The target is a LytR C-terminal domain-containing protein from an Acidimicrobiaceae bacterium.

Target sequence: MRVANATTINGLAGKVTDFLAGKGYDVVAPVNANSYLSATTIYYAPGFLYSADSLAEDLALSPASVAPYSSSVPLNLPEEDITVLAGPDLSILANG

Starting antibody Fv, numbered sequentially along each chain: VH: EVQLVQSGRGLVRPGGSLRLSCAASGFTFSDHGMSWVRQGPGMGLEWVSTIHKSGSRMYYVDSVKGRFTISRDNSKDTLFLHMTSLRAEDTAVYYCAKIRNSRRSTSEFESWGQGTLVTVSS VL: DIVMTQSPSTLSASVGDRVTITCRASQSGIKYVAWYQQKPGKAPKLLMYKRDTLETGVPSRFSGSGSGTEFTLTISSLQTDDFATYYCQKEDDEYFTFGPGTKVEIK

Co-folded model of the target and the binder:
């Protein structure tokens, strides 16, 4: 999976990546998203809804944060099975 | 060693109710999602229901929605299936299964209980 | 939802034979499948996941491949322990749907 920074907070995607790696997730290098979001969205490929829902739980996000991939995903990189577009609701992970 | 020990066989009439249990040991139960899978006489495997590690989300096959409820007690390392409005087509061996750590982005059934025979007949 | 099919439904083979079992999805976009082995009177056993990754303790004579709508399980040299029913399972968004199974019998 990959984390993309959808905020102006420097290093947020890296902090979220480190947090998820510490929980045992198989994460790749983080990136910046193409646009900003007001809240985190977790995108999943076919077959990954269960894992995306579990990820939302570990990030203390509501189930409403989970969505299937669509053409509106603000990312110009090869798709992972799951992509976290980190919004400002994850800013607490950048403060540690 | 991972162990999933299921409740004994059940016999119920159509329209009846039954609660299955599955006691877990040998792993951190609260780190894993759990499922029920059934197999009718001479039939293949049919996924029935899944519950997330915290119990916050539950999924059901369409044929059991509104009749079956999956639940878990993480303080007692136990999984449950509460079945109501039972029909003859619900007759099967019911297996509980441990889902691989969802943090690895796949959700295969890595360990299985011994099975519980549920018979629904008049 | 996605329907999974398997072929053949039954196959007769001898020890040492190369055996191939096919699993097909009703829609494209399936990335991964899991494979299970079940012997009579016993619970299923996870054999393979992520299409081609062996579960711990599974012999290397088992292999997997495929993409899109078609996935295969191959046993390169059938052994007496391999006579069983094999199920594929899609790793799905909403449902953990199984194929109908393929029974491998002694010839």
């Amino acid at each position: 999976m990959r984390v993309a920074n959808a905020t102006t907070i420097n290093g947020l995607a890296g902090k979220v990546t480190d947090f998820l790696a510490g929980k045992g997730y198989d994460v790749v290098a983080p990136v910046n998203a193409n646009s900003y979001l007001s809240a985190t969205t977790i995108y999943y490929a076919p077959g990954f809804l269960y894992s995306a829902d579990s990820l939302a739980e570990d990030l203390a996000l509501s189930p409403a944060s989970v969505a299937p991939y669509s053409s509106s995903v603000p990312l110009n990189l090869p798709e992972e099975d799951i992509t976290v577009l980190a919004g400002p609701d994850l800013s607490i992970l950048a403060n540690g | 060693e991972v162990q999933l020990v299921q409740s004994g066989r059940g016999l119920v009439r159509p329209g009846g109710s039954l609660r299955l249990s599955c006691a877990a040991s040998g792993f951190t139960f609260s780190d894993h999602g759990m499922s029920w899978v059934r197999q009718g006489p001479g039939m293949g495997l049919e996924w029935v229901s899944t519950i997330h590690k915290s119990g916050s989300r539950m999924y059901y096959v369409d044929s059991v929605k509104g009749r079956f409820t999956i639940s878990r007690d993480n303080s007692k390392d136990t999984l449950f299936l509460h079945m109501t409005s039972l029909r003859a087509e619900d007759t099967a061996v019911y297996y509980c299964a441990k889902i691989r750590n969802s943090r690895r982005s796949t959700s295969e059934f890595e360990s299985w209980g011994q099975g519980t025979l549920v018979t629904v007949s008049s | 939802d996605i329907v999974m099919t398997q072929s053949p439904s039954t196959l007769s083979a001898s020890v040492g034979d190369r055996v191939t079992i096919t699993c097909r999805a009703s829609q494209s976009g399936i990335k991964y499948v899991a494979w299970y082995q079940q012997k009579p009177g016993k619970a299923p056993k996870l054999l393979m996941y992520k299409r081609d990754t062996l579960e711990t303790g599974v012999p290397s004579r088992f292999s997997g491949s495929g993409s899109g709508t078609e996935f295969t399980l191959t046993i390169s040299s059938l052994q007496t322990d391999d006579f069983a029913t094999y199920y594929c399972q899609k790793e799905d968004d909403e449902y953990f749907t199984f194929g109908p199974g393929t029974k491998v019998e002694i010839k």

Every structure and binding outcome here is a computed prediction, and none is an experimental measurement.

True or false: compared with the starting design, heavy-chain Y59W changes predicted binding very little.

Prediction: False; binding deteriorates. In CDR-H2, Y59 hydrogen-bonds to D53 on a target helix. Tryptophan is bulkier and lacks the hydroxyl, which may explain the loss, but the variant cannot be placed reliably enough to show its contacts. The starting design remains the incumbent, the best so far.

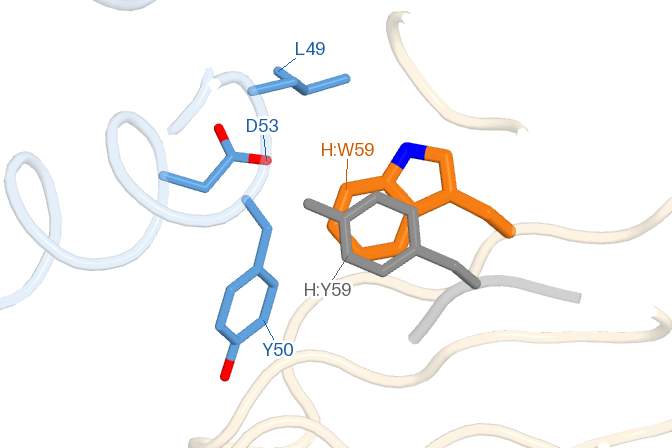
Heavy-chain Y59W near target L49, Y50 and D53, with the old side chain gray, the new one orange and target residues blue. Dashes in these pictures mark polar contacts in a single prediction; the description keeps to bonds found in a majority of the models.

Up, down, or flat: predicted binding after heavy-chain S56Q?

Prediction: Flat. S56, also in CDR-H2, hydrogen-bonds to target E57, whereas the longer glutamine only grazes it. The serine's bond seems dispensable in this setting, but glutamine offers no advantage, so the incumbent stays.

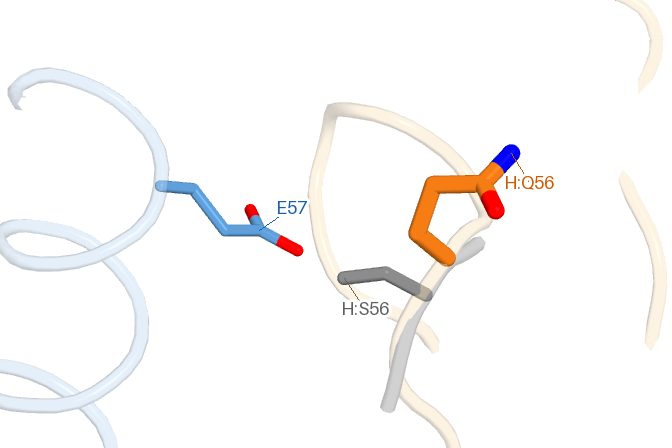
Heavy-chain S56Q beside target E57.

Which is expected to bind more tightly, the heavy-chain I99T+S102R variant or the incumbent?

Prediction: The incumbent. Both original CDR-H3 residues rest against target Y50, and S102 also hydrogen-bonds to target S54. Threonine offers less nonpolar surface than isoleucine, and arginine may not fit where serine does. The variant's position on the target is uncertain, and either edit could be responsible.

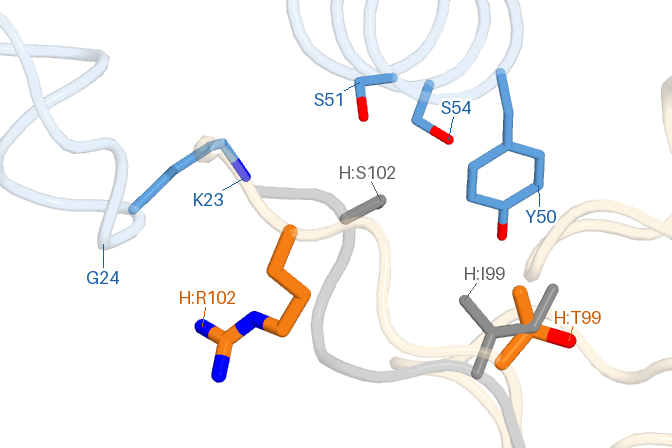
Heavy-chain I99T+S102R laid onto the earlier design's pose, with target K23, G24, Y50, S51 and S54.

Does heavy-chain R103Y+S107E improve modelled binding, or is it a liability?

Prediction: It's a liability. R103 in CDR-H3 forms a salt bridge with target D58, hydrogen-bonds to the backbone of target K23 and lies along G24 and Y25, though it sits near K23's like charge. S107 touches target Y50. Tyrosine cannot make the salt bridge, and glutamate brings negative charge toward an already acidic surface. Both are plausible costs, but no dependable model of the complex emerges. Neither edit is kept.

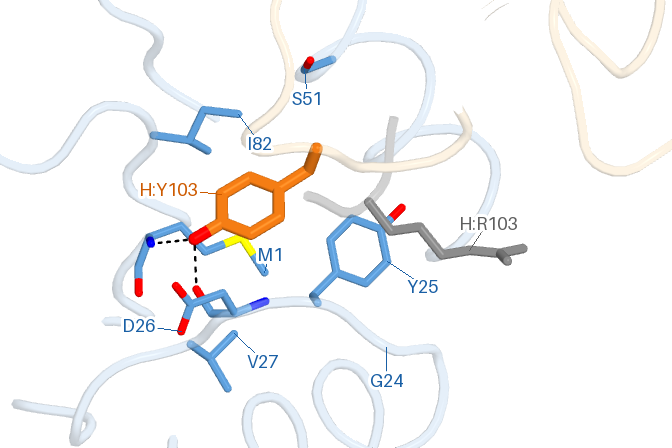
Heavy-chain R103Y amid target residues including G24, Y25, D26 and S51.

How would you characterise the computed outcome of heavy-chain S54L?

Prediction: Improved binding. The CDR-H2 serine hydrogen-bonds to target E57. Leucine lies against that glutamate and bonds to it through its own backbone, and heavy-chain G55 and S56 gain backbone bonds to it too. The loop appears to close around the carboxylate, outweighing light-chain D93's lost contacts with target G47 and L49. This design becomes the incumbent.

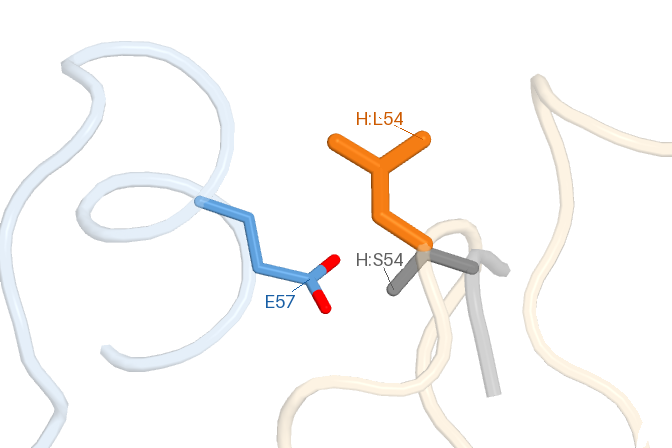
Heavy-chain S54L beside target E57.

Is heavy-chain G33A a predicted gain-of-affinity edit?

Prediction: No, it reduces affinity sharply. G33 in CDR-H1 makes a backbone hydrogen bond to target Y50. An approach that close may leave no room for even a methyl group, although the variant's placement is too uncertain to confirm this. Glycine stays.

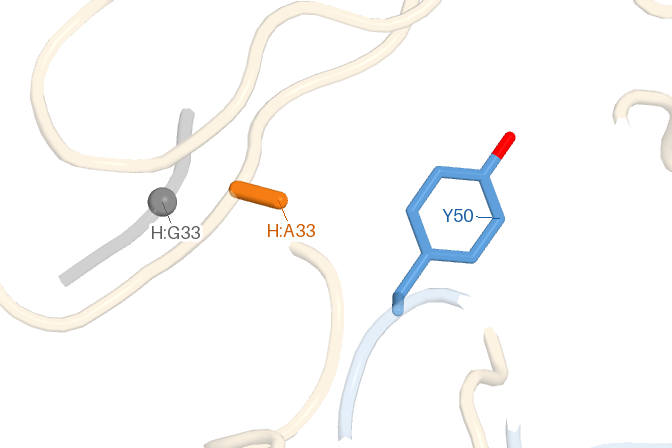
Heavy-chain G33A beside target Y50.

True or false: compared with the incumbent, heavy-chain I99L changes predicted binding very little.

Prediction: True. Leucine sits against target Y50 as isoleucine does, and light-chain E91 picks up a contact with target G47. The two side chains match in size and hydrophobicity, so the aromatic ring seems to accept either. The incumbent is unchanged.

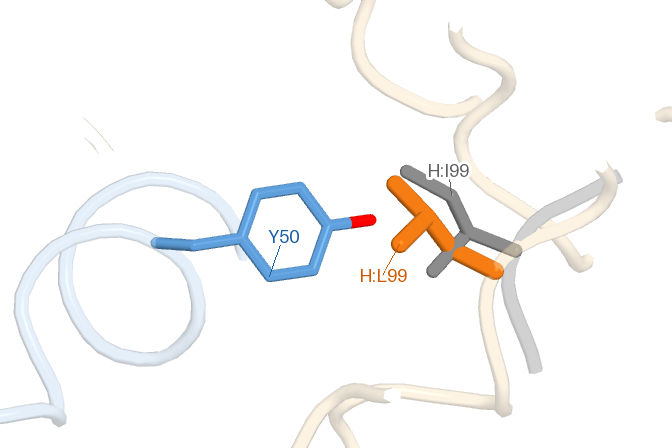
Heavy-chain I99L beside target Y50.

Is modelled binding up, down, or flat after light-chain I30Y+E94R?

Prediction: Up. I30 in CDR-L1 has no consistent contact, while tyrosine reaches the target loop at P46 and G47, the kind of surface a flat ring can cover. In CDR-L3, E94 just brushes target L49 and arginine finds no stable partner, though the charge reversal may suit the acidic target. Light-chain E91 also gains contact with target G47 and a hydrogen bond to the backbone of L49. The credit cannot be divided, and both edits join the incumbent.

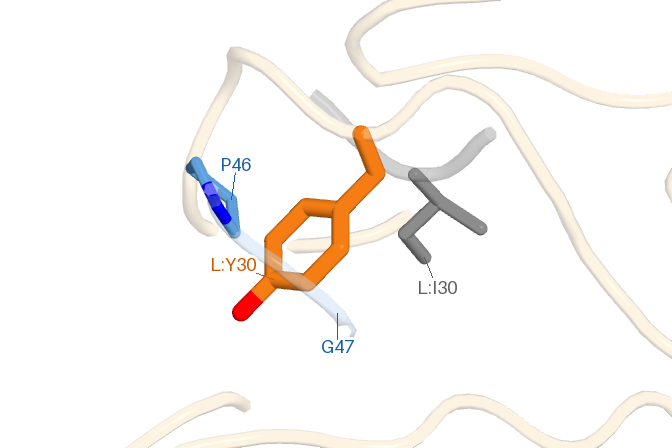
Light-chain I30Y beside target P46 and G47.

Compare the heavy-chain H52R variant with the incumbent: which is predicted to bind more tightly?

Prediction: The incumbent does. H52 in CDR-H2 lies across target Y50, D53 and S54. Arginine keeps those contacts and adds hydrogen bonds to S54 and the Y50 backbone, plus a salt bridge with E57. Its neighbours lose out, however: heavy-chain T50 leaves target Y50, K53 loses its bond to target S54, and L54 loses its backbone bond to target E57. A compact ring probably fits here with less disturbance.

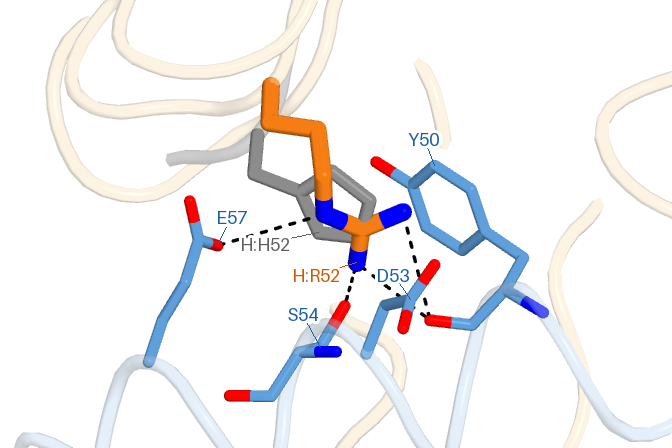
Heavy-chain H52R with target Y50, D53, S54 and E57.

Is heavy-chain S56R+light-chain Y95K expected to improve binding, or is it a liability?

Prediction: It's a liability. S56 now holds target E57 through both backbone and side chain, while arginine hardly reaches it. Y95 in CDR-L3 rests on target L49 and Y50 and hydrogen-bonds to D53, and lysine keeps none of this. New contacts from heavy-chain S105 and light-chain R94 apparently fail to compensate. Positive charge alone seems a poor substitute for fit, and the pair is dropped.

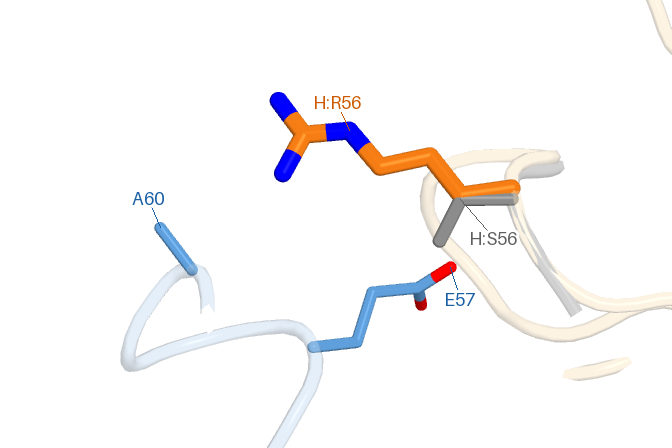
Heavy-chain S56R near target E57 and A60.

What is the computed binding outcome of heavy-chain R57I?

Prediction: Improved binding. The CDR-H2 arginine stretches over target D53, A56, E57 and P63 and hydrogen-bonds to the L61 backbone. Isoleucine keeps the contacts with D53, E57 and P63 and adds a backbone bond to E57. Meanwhile heavy-chain H52 replaces K53 as a hydrogen-bond partner of target S54. A shorter, nonpolar side chain may suit the proline and let the loop settle around the glutamate. The edit is carried forward.

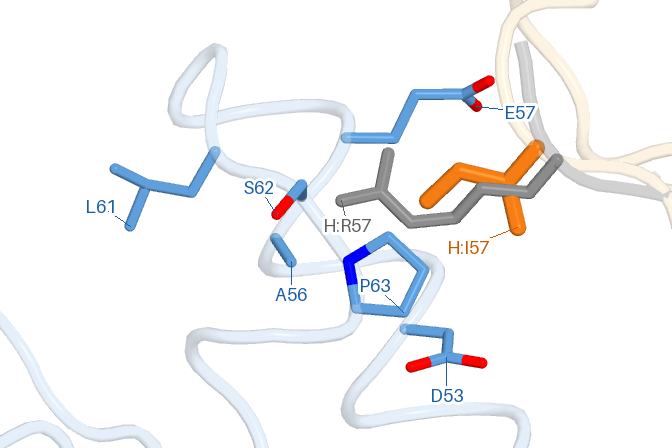
Heavy-chain R57I with target D53, A56, E57, L61, S62 and P63.

On this incumbent, is heavy-chain G33A a predicted gain-of-affinity edit?

Prediction: No, it reduces affinity. Alanine touches target Y50, but the backbone hydrogen bond that glycine makes is gone. The bond to target S54 also passes from heavy-chain H52 back to K53. The methyl group seems to hold the tyrosine away from the backbone, and glycine is retained.

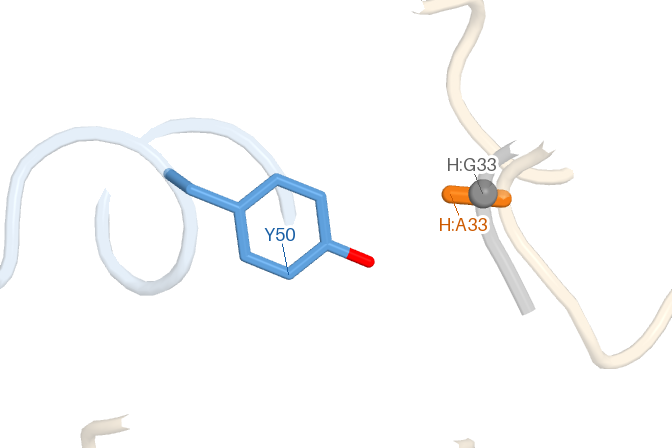
Heavy-chain G33A next to target Y50.

True or false: compared with the incumbent, heavy-chain G33A+I57L changes modelled binding very little.

Prediction: False; binding deteriorates. Leucine reproduces isoleucine's contacts with target D53, E57 and P63, including the backbone bond. Alanine again trades a hydrogen bond to target Y50 for simple contact. Since G33A alone is unfavorable on this incumbent, it is the likelier cause, and leucine's own effect is unresolved. Neither edit is adopted.

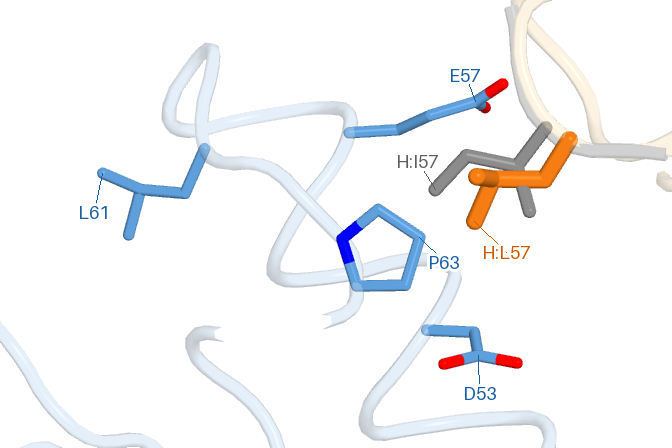
Heavy-chain I57L with target D53, E57, L61 and P63.

Up, down, or flat: predicted binding after heavy-chain S56L+I57R?

Prediction: Down. Leucine keeps the backbone bond to target E57 but has no hydroxyl to offer it. The restored arginine bonds to the backbones of target D53 and L61, yet positions 55 and 57 of the heavy chain both lose their backbone bonds to E57. A looser hold on that glutamate fits the earlier preference for isoleucine, though S56L may contribute too. The incumbent stands.

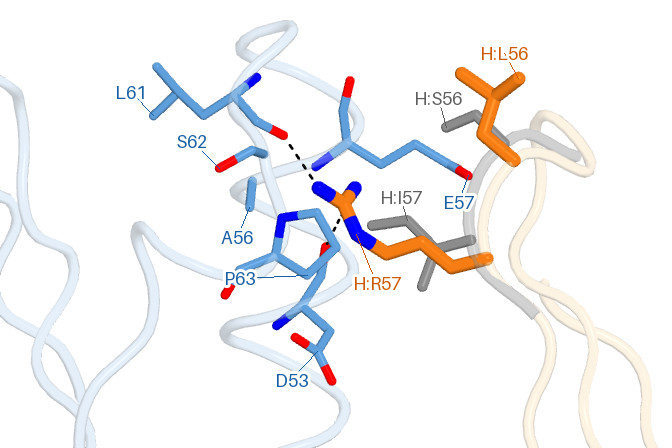
Heavy-chain S56L+I57R with target D53, A56, E57, L61, S62 and P63.

Compare the heavy-chain H52F+I99L variant with the incumbent: which is expected to bind more tightly?

Prediction: The H52F+I99L variant. Phenylalanine covers target Y50, D53 and S54 as histidine does, though without the hydrogen bond to S54. Leucine maintains the contact with Y50, and heavy-chain R100 gains a backbone bond to that tyrosine. I99L alone is neutral in an earlier background, which hints that the more hydrophobic ring helps, but H52F is not tested separately. Both edits enter the incumbent.

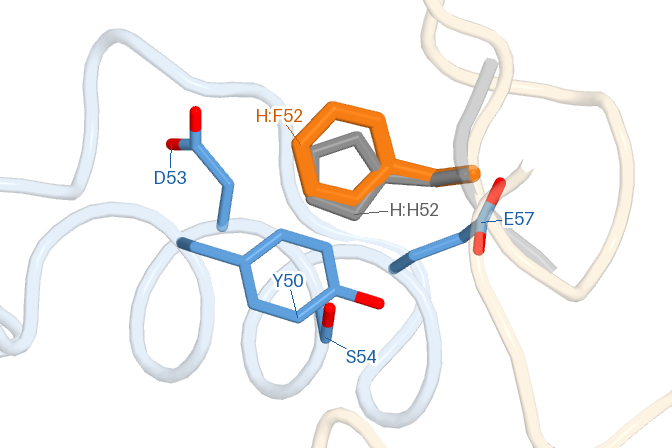
Heavy-chain H52F with target Y50, D53, S54 and E57.

With F52 and L99 in place, does heavy-chain G33A improve modelled binding, or is it a liability?

Prediction: It's a severe liability. Alanine once more touches target Y50 at the expense of the backbone hydrogen bond. Heavy-chain K53 gains a bond to target S54 and light-chain Y30 a contact with target G47, to no avail. The lost bond is the likely cause, though the contacts do not explain why the penalty is so large here. Glycine stays.

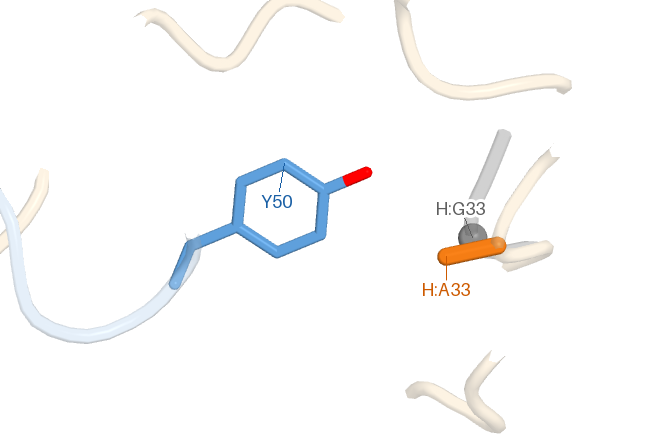
Heavy-chain G33A alongside target Y50.

The best design overall carries heavy-chain H52F+S54L+R57I+I99L and light-chain I30Y+E94R, and it is predicted to bind far better than the start, with a confidently modelled interface.

Final sequence: VH: EVQLVQSGRGLVRPGGSLRLSCAASGFTFSDHGMSWVRQGPGMGLEWVSTIFKLGSIMYYVDSVKGRFTISRDNSKDTLFLHMTSLRAEDTAVYYCAKLRNSRRSTSEFESWGQGTLVTVSS VL: DIVMTQSPSTLSASVGDRVTITCRASQSGYKYVAWYQQKPGKAPKLLMYKRDTLETGVPSRFSGSGSGTEFTLTISSLQTDDFATYYCQKEDDRYFTFGPGTKVEIK

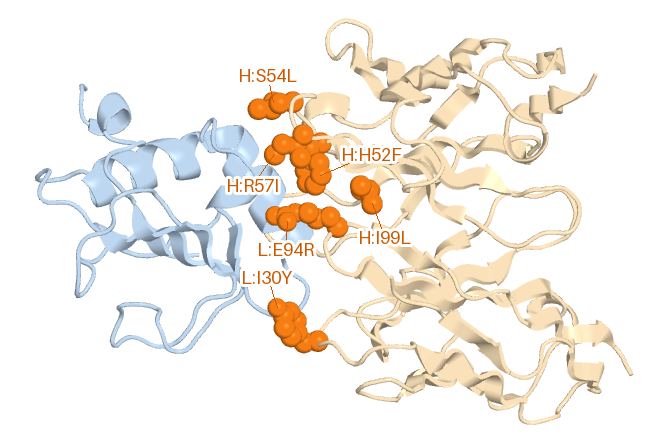
The whole final complex, with the target pale blue, the binder pale orange and side chains that differ from the start as orange spheres.

What does this target want from a binder?

The predictions favor a close fit around two target residues, Y50 and E57. Y50 takes backbone hydrogen bonds from heavy-chain G33 and R100 and is enclosed by F52, L99, S102 and S107. That points to glycine at heavy-chain 33, a ring at 52, and leucine or isoleucine at 99. E57 is cradled by the backbone of heavy-chain residues 53 to 57, where the models favor leucine at 54, a small serine at 56 and isoleucine at 57, against target P63.

Around this core, the favored design pairs heavy-chain K53 with target D58, keeps heavy-chain R103 along target K23 to Y25, and meets target D53 with the hydroxyl of heavy-chain Y59. Light-chain R94 also forms a salt bridge with D53 in the final model, whereas light-chain Y30 no longer shows a steady contact.

The predictions argue against alanine at heavy-chain 33, tryptophan at 59, and arginine at 52 or 57. Arginine at heavy-chain 56 or 102 and lysine at light-chain 95 also fare poorly, though only in paired edits. Acidic as this surface is, the models favor snug packing and backbone hydrogen bonds over added positive charge at its center.